The target is a tetratricopeptide repeat protein from Bradyrhizobium, possibly just one domain of it: MAGGEYGYCLAIALKALERFDESVPLLLEQAQIVQPDAMSWFQLATAYASVGWWREAIDAYERALALDPDYAVAMFDLGGAHWNSGDAATAAEVWAAALERFPDHELSGKLRCNFSFLFSDPAAGQPGDGAR

The starting binder is an antibody Fv: VH: EVQLQESGPSLVKPSQTLSLTCSVTGDSITSDHWSWIRKFPGNKLEYMGYISGNGSTNYHPSLKSRISITRDTSKNQHYLQLSSVTTEDTATYYCANYFPDYWGEGTLVTVSA VL: DIVLTQSPATLSVTPGDSVSLSCRASQSVLDQLHWYQQKSHESPRLLIKYASTLVSGIPSRFSGSGSGTDFTLSINSVETEDFGMYFCQQQLGFKVTFGGGTKLEIK

Modelled complex:
């Protein structure tokens, strides 16, 4: 099988050409066997999302985040996959966590502008208001 | 629980178009991909194609010139059309979801003069 | 196309026997192999996903093993409710195919 750096480059090129029936098998082999790292799972997830295989995309994004919890783009894209699959509640939970974890990220700014209705700060009282 | 139900005519004449409906309850059709699968006499299964949550379709190459899978998200339904049928298209037709791990009850479609 | 060859075509057993059903792929499908049961007059039911993961609600007497090209479904101590057809299915990428099936019947 095409593997290592050569197989990865081929899989990414096929994905960019939207040849998903050829790229997904290579990306899956890359993520499971050849180089099981967060980037490989993220690339597989984006290929699944491009064809609307939301359950597989979500699983792959979660695997990427398990390997690299600081993978900001994967976390925002995980929220997007839940949103596009119709699970707005889970999308909001994921995105709220992303906003807290990556408050200065470019994607956090866009999220606050475009989806502000999903997020609210609890009203903070005066100093000494039930200071917890 | 997700439930799927096929509906449509059980008898179709050769050269006509077979049209079936899959009605989905318990989940939105935008949340998953939805497949059509048929079982021929002799217990042979054929995966015909799918429509994804975002409306993208993929078809078995042998059917590509004759098949169309479409949807109506407001009715939570997806549809199979198979044109120019012959007696070799006689089969039990199933709709299914993801993997697939939920299947409809199936509907027998007989193609005969 | 990836061809899945199931063997044997028919397996006759007595309840209580333990059995193994084979599925061989014409090329590697990694772990992208699933097992279904179909009883008479019923729709298929998913038993095992990704070669070896037992689906919630399926009895533990069912198990799956294998990877790449050779896969096995095992039923430990067959019960009368287990008779019917068994199919393997692969979906590596988006090229979904089914095996020809194995009929499990009472001896």
């Amino acid at each position: 099988m095409a593997g290592g750096e050569y197989g990865y480059c081929l899989a990414i090129a096929l994905k960019a050409l939207e040849r998903f029936d050829e790229s997904v098998p290579l990306l899956l082999e890359q993520a499971q066997i050849v180089q099981p790292d967060a980037m490989s799972w993220f690339q597989l997830a984006t290929a699944y999302a491009s064809v609307g295989w939301w359950r597989e995309a979500i699983d792959a994004y979660e695997r990427a985040l398990a390997l690299d919890p600081d993978y900001a783009v994967a976390m925002f894209d995980l929220g997007g996959a839940h949103w596009n699959s119709g699970d707005a509640a889970t999308a909001a939970e994921v995105w709220a966590a992303a906003l807290e974890r990556f408050p200065d990220h470019e994607l956090s700014g866009k999220l606050r502008c475009n989806f502000s209705f999903l997020f609210s700060d609890p009203a903070a009282g005066q100093p000494g208001d039930g200071a917890r | 629980e997700v439930q799927l139900q096929e509906s449509g005519p059980s008898l179709v004449k050769p050269s006509q178009t077979l049209s079936l409906t899959c009605s989905v309850t318990g989940d939105s059709i935008t949340s998953d991909h939805w497949s059509w699968i048929r079982k021929f006499p002799g217990n042979k299964l054929e995966y015909m194609g799918y429509i994804s949550g975002n409306g993208s379709t993929n078809y078995h190459p042998s059917l590509k010139s004759r098949i169309s899978i479409t949807r109506d998200t407001s009715k939570n339904q997806h549809y199979l059309q198979l044109s120019s049928v012959t007696t070799e298209d006689t089969a039990t037709y199933y709709c299914a979801n993801y993997f697939p791990d939920y299947w409809g009850e199936g509907t027998l479609v007989t193609v005969s003069a | 196309d990836i061809v899945l060859t199931q063997s044997p075509a028919t397996l006759s057993v007595t309840p209580g026997d333990s059995v193994s059903l084979s599925c061989r792929a014409s090329q590697s499908v990694l772990d992208q192999l699933h097992w279904y049961q179909q009883k008479s007059h019923e729709s298929p039911r998913l038993l095992i996903k990704y070669a070896s993961t037992l689906v919630s609600g399926i009895p533990s007497r069912f198990s799956g093993s294998g990877s790449g090209t050779d896969f096995t479904l095992s039923i430990n101590s067959v019960e009368t409710e287990d008779f019917g057809m068994y199919f393997c299915q692969q979906q590596l990428g988006f090229k979904v195919t089914f095996g020809g099936g194995t009929k499990l019947e009472i001896k």

The site is mostly helical, with a hydrophobic patch of Phe20, Val24, Val51 and loop residue Trp53. Pro25, Leu28 and Gln32 lie toward the light chain, and Arg55 and Glu56 toward the heavy. Numbering is sequential along each chain; antibody residues are marked heavy or light, and unmarked ones are the target's. Each change is judged from a predicted complex, so structures and outcomes alike are computed, not measured.

The first variant is light Gln32Tyr, in CDR-L1, where the glutamine rests against Leu28. It is predicted to impair binding severely. The complex cannot be placed reliably, though a rigid ring may simply be too large here.

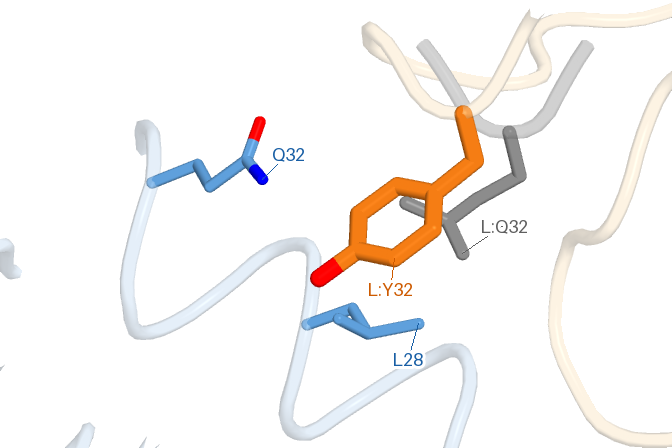
Light Gln32Tyr near target Leu28 and Gln32, with the old side chain gray, the new one orange and the target's residues blue. The close-ups each come from a single predicted structure, whose polar contacts are dashed; the description keeps to bonds found in a majority of the models.

Heavy Asp32Trp replaces a CDR-H1 aspartate that only grazes Arg55. Expected affinity falls sharply, and no dependable model emerges. Putting a bulky indole in place of a negative charge near the arginine is a plausible cause.

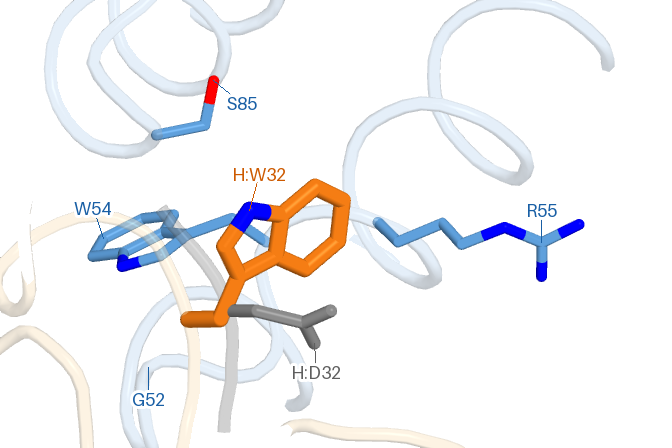
Heavy Asp32Trp with target Gly52, Trp54, Arg55 and Ser85.

In CDR-L3, light Gly93Met adds a side chain where the glycine just brushes Val24 and Pro25. This is predicted to impair binding greatly. The arrangement becomes uncertain; perhaps the loop needs glycine's backbone freedom, or has no room for methionine.

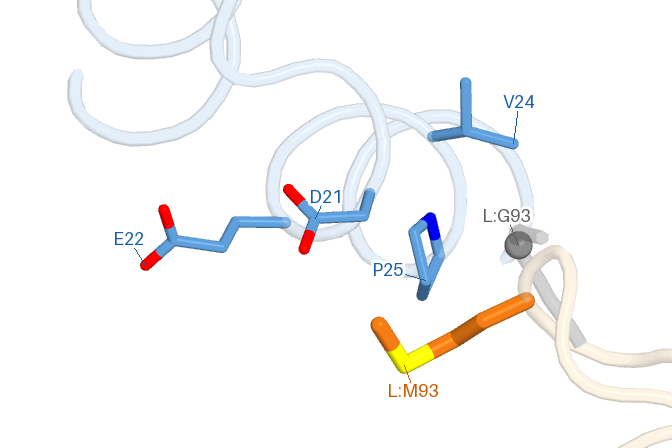
Light Gly93Met with target Asp21, Glu22, Val24 and Pro25.

Heavy Ser52His, heavy Phe99Tyr and light Phe94Ile come together. The serine hydrogen-bonds to the Val51 backbone and touches Gly52, heavy Phe99 lies against Arg55, and light Phe94 nestles among Phe20, Asp21, Val24, Val51 and Trp53. The combination is expected to reduce affinity drastically. It yields no trustworthy geometry and blame cannot be assigned, although losing so well surrounded a ring is a natural suspect.

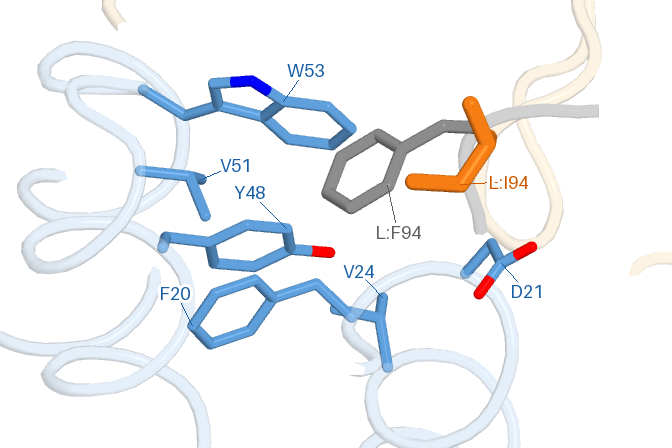
Light Phe94Ile with target Phe20, Asp21, Val24, Tyr48, Val51 and Trp53.

Light Asp31Glu lengthens a CDR-L1 side chain that hydrogen-bonds to target Gln32. Predicted binding is essentially unchanged. The glutamate makes only glancing contact, but light Gln32 now bonds to target Gln32, which may compensate.

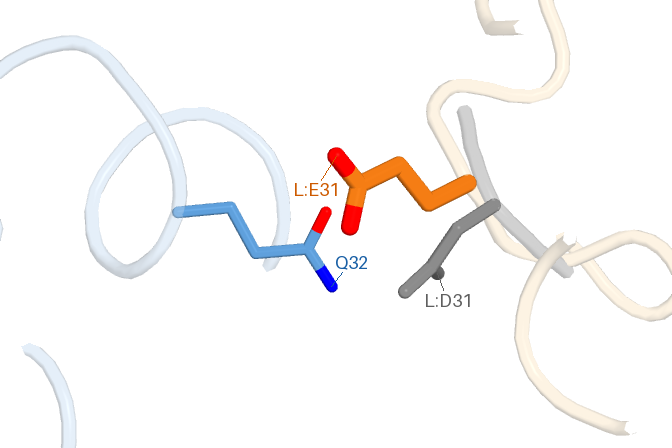
Light Asp31Glu beside target Gln32.

Heavy Ser56Asp alters a CDR-H2 residue at the fringe of Val51. Affinity is expected to stay about the same. The aspartate finds no lasting partner and heavy Ser52 loses contact with Gly52; a carboxylate presumably has little to offer a valine.

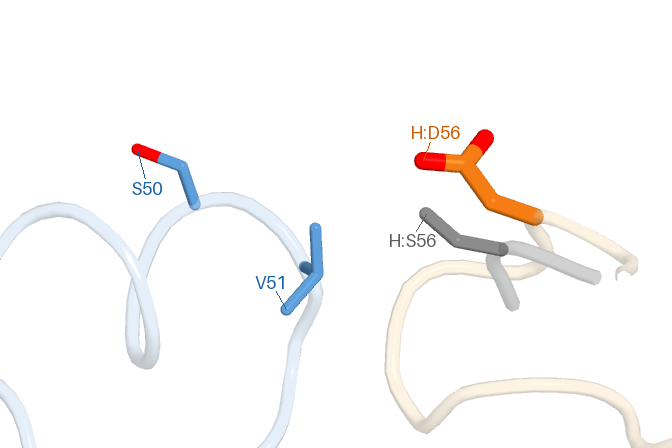
Heavy Ser56Asp with target Ser50 and Val51.

Another variant combines heavy Ser31Asp, light Leu30Lys and light Asp31His. The original residues respectively touch Ser85, cover Leu28 and Glu29, and hydrogen-bond to target Gln32. Together the replacements are predicted to impair binding badly. No reliable placement results. A charge against Leu28 could be costly, but none of the three is tested alone.

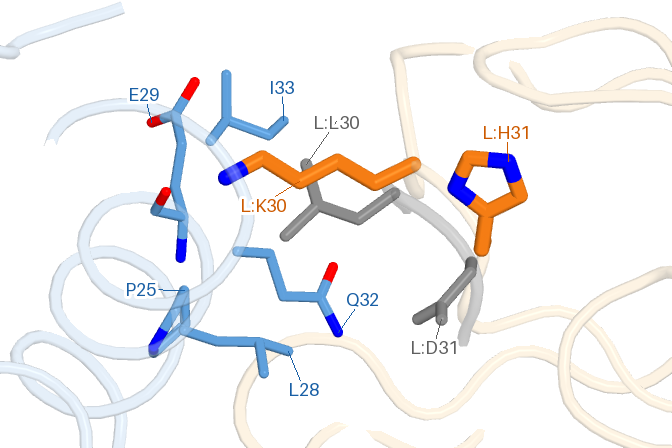
Light Leu30Lys and Asp31His, laid onto the earlier design's pose, with target Pro25, Leu28, Glu29, Gln32 and Ile33.

Heavy His33Lys changes a CDR-H1 residue lying against Trp53. It makes no clear difference to predicted binding. The lysine keeps that contact and forms a salt bridge with Glu56, while heavy Tyr98 loses Glu56 and heavy Ser52 loses Gly52. Gains and losses seem to cancel.

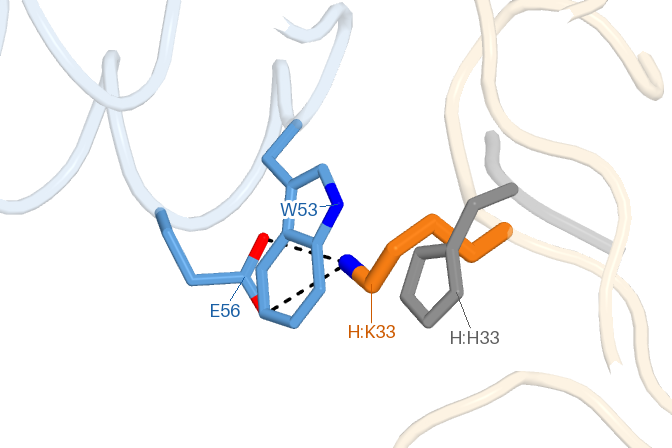
Heavy His33Lys with target Trp53 and Glu56.

Light Lys95Tyr removes a CDR-L3 positive charge that only just reaches Asp21. It is expected to reduce affinity, and the complex is poorly defined. Even a loose attraction between lysine and aspartate may be worth keeping.

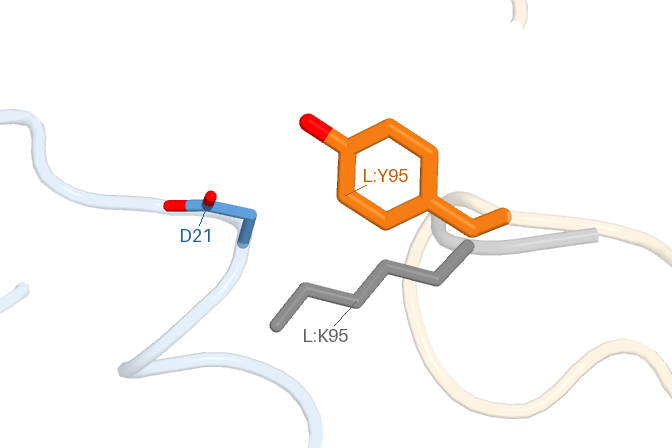
Light Lys95Tyr beside target Asp21.

Heavy Ser56Trp revisits the serine at the edge of Val51. This replacement is predicted to improve binding, and the variant becomes the best design so far. The indole settles on Val51, and light Lys95 forms a salt bridge with Asp21. Tryptophan probably covers hydrophobic surface that serine and aspartate leave exposed.

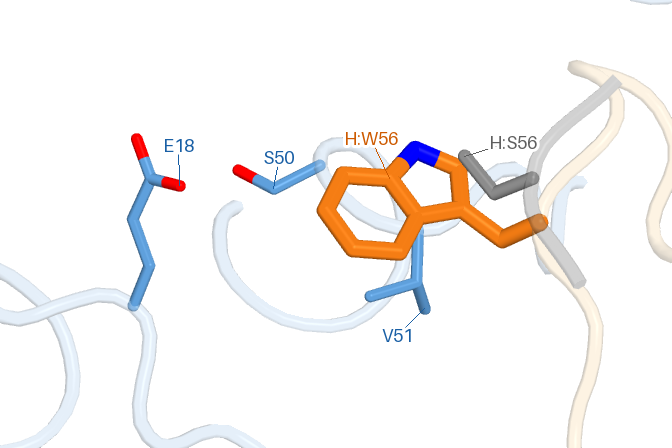
Heavy Ser56Trp with target Glu18, Ser50 and Val51.

On that background come heavy Ser31Thr, Tyr50Trp and Tyr98Gly. The serine touches Ser85, heavy Tyr50 rests on Trp53 and hydrogen-bonds to it, and heavy Tyr98 contacts Trp53 and bonds to Glu56. The set is expected to enhance affinity, and all three are carried forward. The threonine stays on Ser85, heavy Trp50 spans Val51 and Trp53, and the glycine merely skims Arg55. Heavy Trp56 gains Phe20 and a bond to the Ser50 backbone, and light Leu30 reaches target Gln32, while heavy Gly53 and Asn54 let go of Gly52. Fuller coverage of the hydrophobic patch may outweigh the lost hydrogen bonds, but the credit cannot be divided.

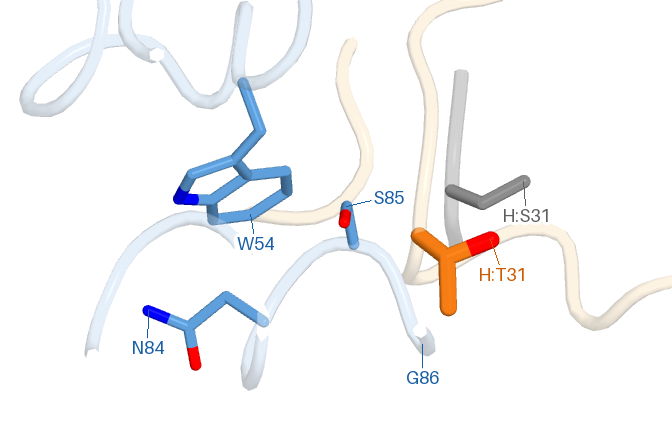
Heavy Ser31Thr with target Trp54, Asn84, Ser85 and Gly86.

Heavy Phe99Leu is then paired with light Asp31Thr. The CDR-H3 phenylalanine by now only brushes Arg55 and Glu56, and the aspartate bonds to target Gln32. Predicted binding improves, making this the best design so far. Both new residues keep their predecessors' contacts, and the differences appear in CDR-H1: heavy Thr30 bonds through its backbone to Trp54 and also bonds to the Ser85 backbone, heavy Asp32 leans on Arg55, and heavy Thr31 eases off Ser85. That loop may be better seated, though which replacement is responsible is unclear.

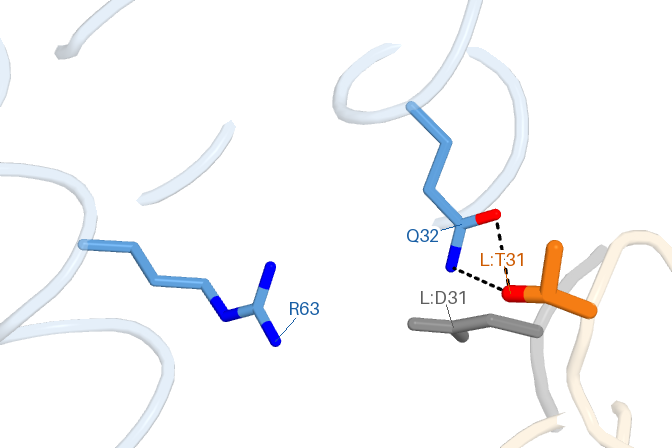
Light Asp31Thr with target Gln32 and Arg63.

Light Leu30Lys and Phe94Lys are tried together. The leucine covers Leu28, Glu29 and target Gln32, and the phenylalanine's surroundings in the hydrophobic patch now include Tyr48. The pair is expected to reduce affinity steeply. The binder's position becomes unreliable; burying charge at either largely nonpolar spot would probably cost more than nearby acids could repay.

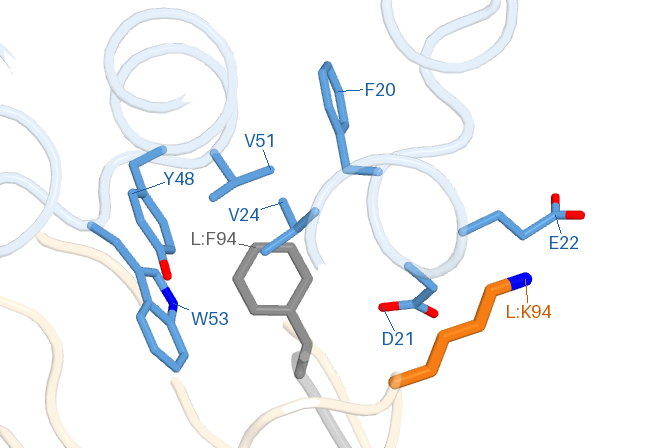
Light Phe94Lys, laid onto the earlier design's pose, with target Phe20, Asp21, Glu22, Val24, Tyr48, Val51 and Trp53.

Heavy Thr30Ile, heavy Ser52Thr and light Gln91His form another variant. Heavy Thr30 bonds to Trp54 and Ser85, heavy Ser52 bonds to the Val51 backbone beside Gly52, and light Gln91 lies on Trp53. These changes are predicted to impair binding. The isoleucine touches Ser85 without either bond, and the histidine leaves Trp53 to graze Glu56. Heavy Thr52 keeps its bond and adds contact with Val51, but heavy Gly53 and Asn54 lose the Gly52 contacts they had regained, and heavy Asn58 loses a bond to Asp21. The thinner polar network is a likely explanation.

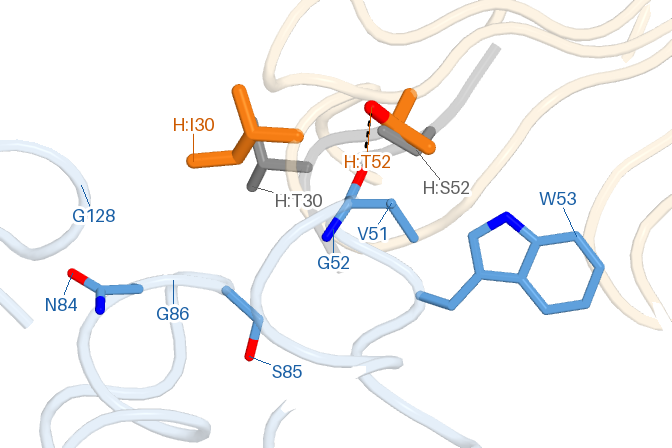
Heavy Ser52Thr and Thr30Ile with target Val51, Gly52, Trp53, Asn84, Ser85, Gly86 and Gly128.

Light Leu30Phe, on its own, enlarges the residue over Leu28, Glu29 and target Gln32. Expected affinity drops. The ring keeps Leu28 and Glu29 but trades the glutamine for Ile33, suggesting that shape matters on this helix as well as hydrophobicity.

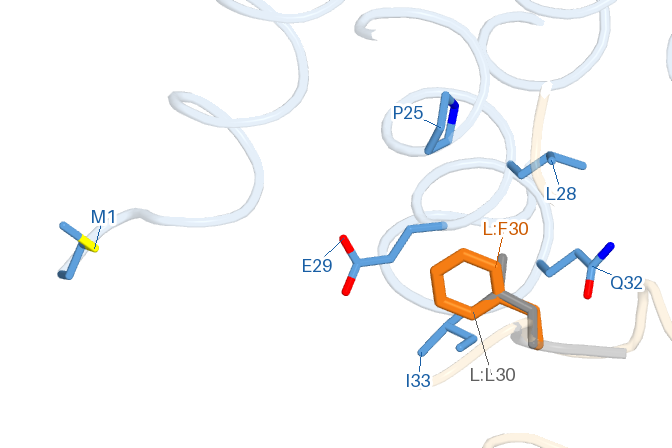
Light Leu30Phe with target Met1, Pro25, Leu28, Glu29, Gln32 and Ile33.

Heavy Trp50Tyr and Asn54Ser both fall in CDR-H2, where the tryptophan covers Val51 and Trp53, and the asparagine touches Gly52 and bonds to the Ser50 backbone. The variant is predicted to impair binding. The tyrosine holds only Trp53, and the serine bonds to the Val51 backbone instead. Uncovering Val51 may be the cost, though the two effects are not separated.

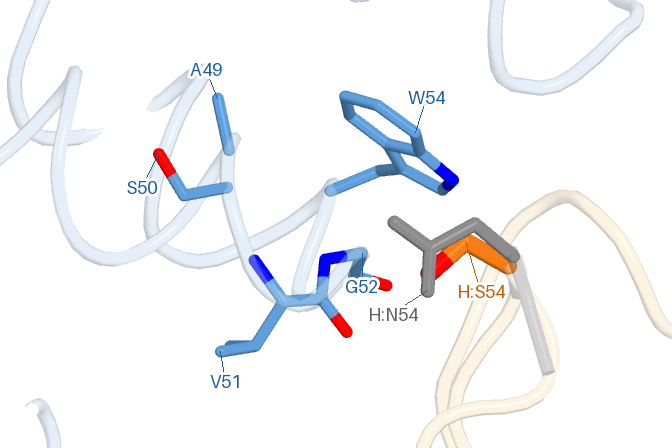
Heavy Asn54Ser with target Ala49, Ser50, Val51, Gly52 and Trp54.

Heavy Thr31Ser, Asn54Gly and Trp56Ser all shrink side chains. The threonine skims Trp54, Arg55 and Ser85, the asparagine engages Ser50 and Gly52, and the tryptophan lies on Phe20 and Val51. Predicted binding hardly moves, and the replacements are not kept. All three new residues make only faint contact, so the contacts do not explain this tolerance. Heavy Trp56 may matter less once heavy Trp50 covers Val51, and the apparent dispensability of heavy Asn54 points tentatively to heavy Trp50Tyr as the previous variant's problem.

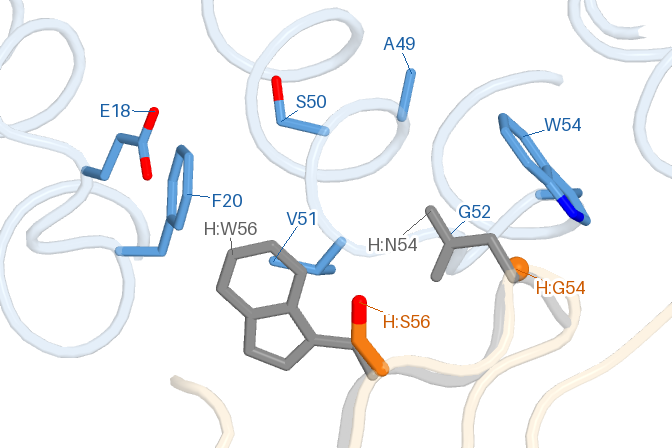
Heavy Asn54Gly and Trp56Ser with target Glu18, Phe20, Ala49, Ser50, Val51, Gly52 and Trp54.

The best design overall carries heavy Ser31Thr, Tyr50Trp, Ser56Trp, Tyr98Gly and Phe99Leu, with light Asp31Thr. It is predicted to bind far better than the starting antibody, with moderate confidence in the modelled interface.

Its sequence is: VH: EVQLQESGPSLVKPSQTLSLTCSVTGDSITTDHWSWIRKFPGNKLEYMGWISGNGWTNYHPSLKSRISITRDTSKNQHYLQLSSVTTEDTATYYCANGLPDYWGEGTLVTVSA VL: DIVLTQSPATLSVTPGDSVSLSCRASQSVLTQLHWYQQKSHESPRLLIKYASTLVSGIPSRFSGSGSGTDFTLSINSVETEDFGMYFCQQQLGFKVTFGGGTKLEIK

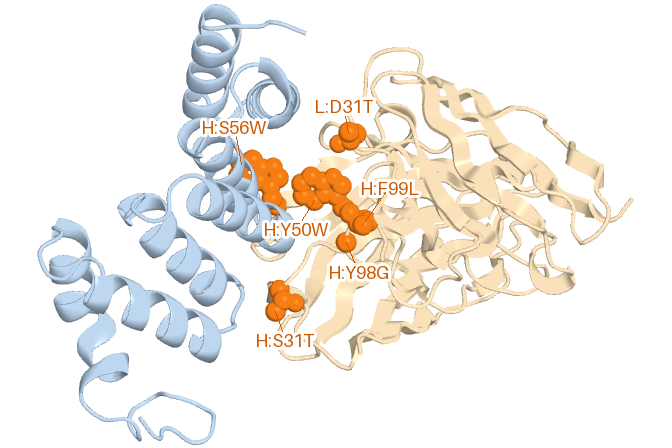
The whole final complex, with the target pale blue, the binder pale orange and side chains that differ from the start as orange spheres.

The predictions favor aromatic coverage of the target's hydrophobic patch: light Phe94 among Phe20, Val24, Tyr48, Val51 and Trp53, and heavy Trp50 across Val51 and Trp53, although neither is tested alone. Heavy Trp56 helps when introduced but appears less necessary later. Along the neighboring helix, they favor leucine at light 30 over Leu28, with light Thr31 and Gln32 hydrogen-bonding to target Gln32.

Around that core, the favored design uses small hydroxyl side chains, heavy Thr30 and Ser52, to bond to the target's backbone. It also matches charges, with heavy Asp32 and Asp101 against Arg55 and light Lys95 against Asp21, though an added salt bridge to Glu56 brings no predicted gain. The predictions argue against rings at light 30, 32 and 95 or heavy 32, against methionine in place of light Gly93, and, on the evidence of combined replacements, against lysine at light 30 or 94.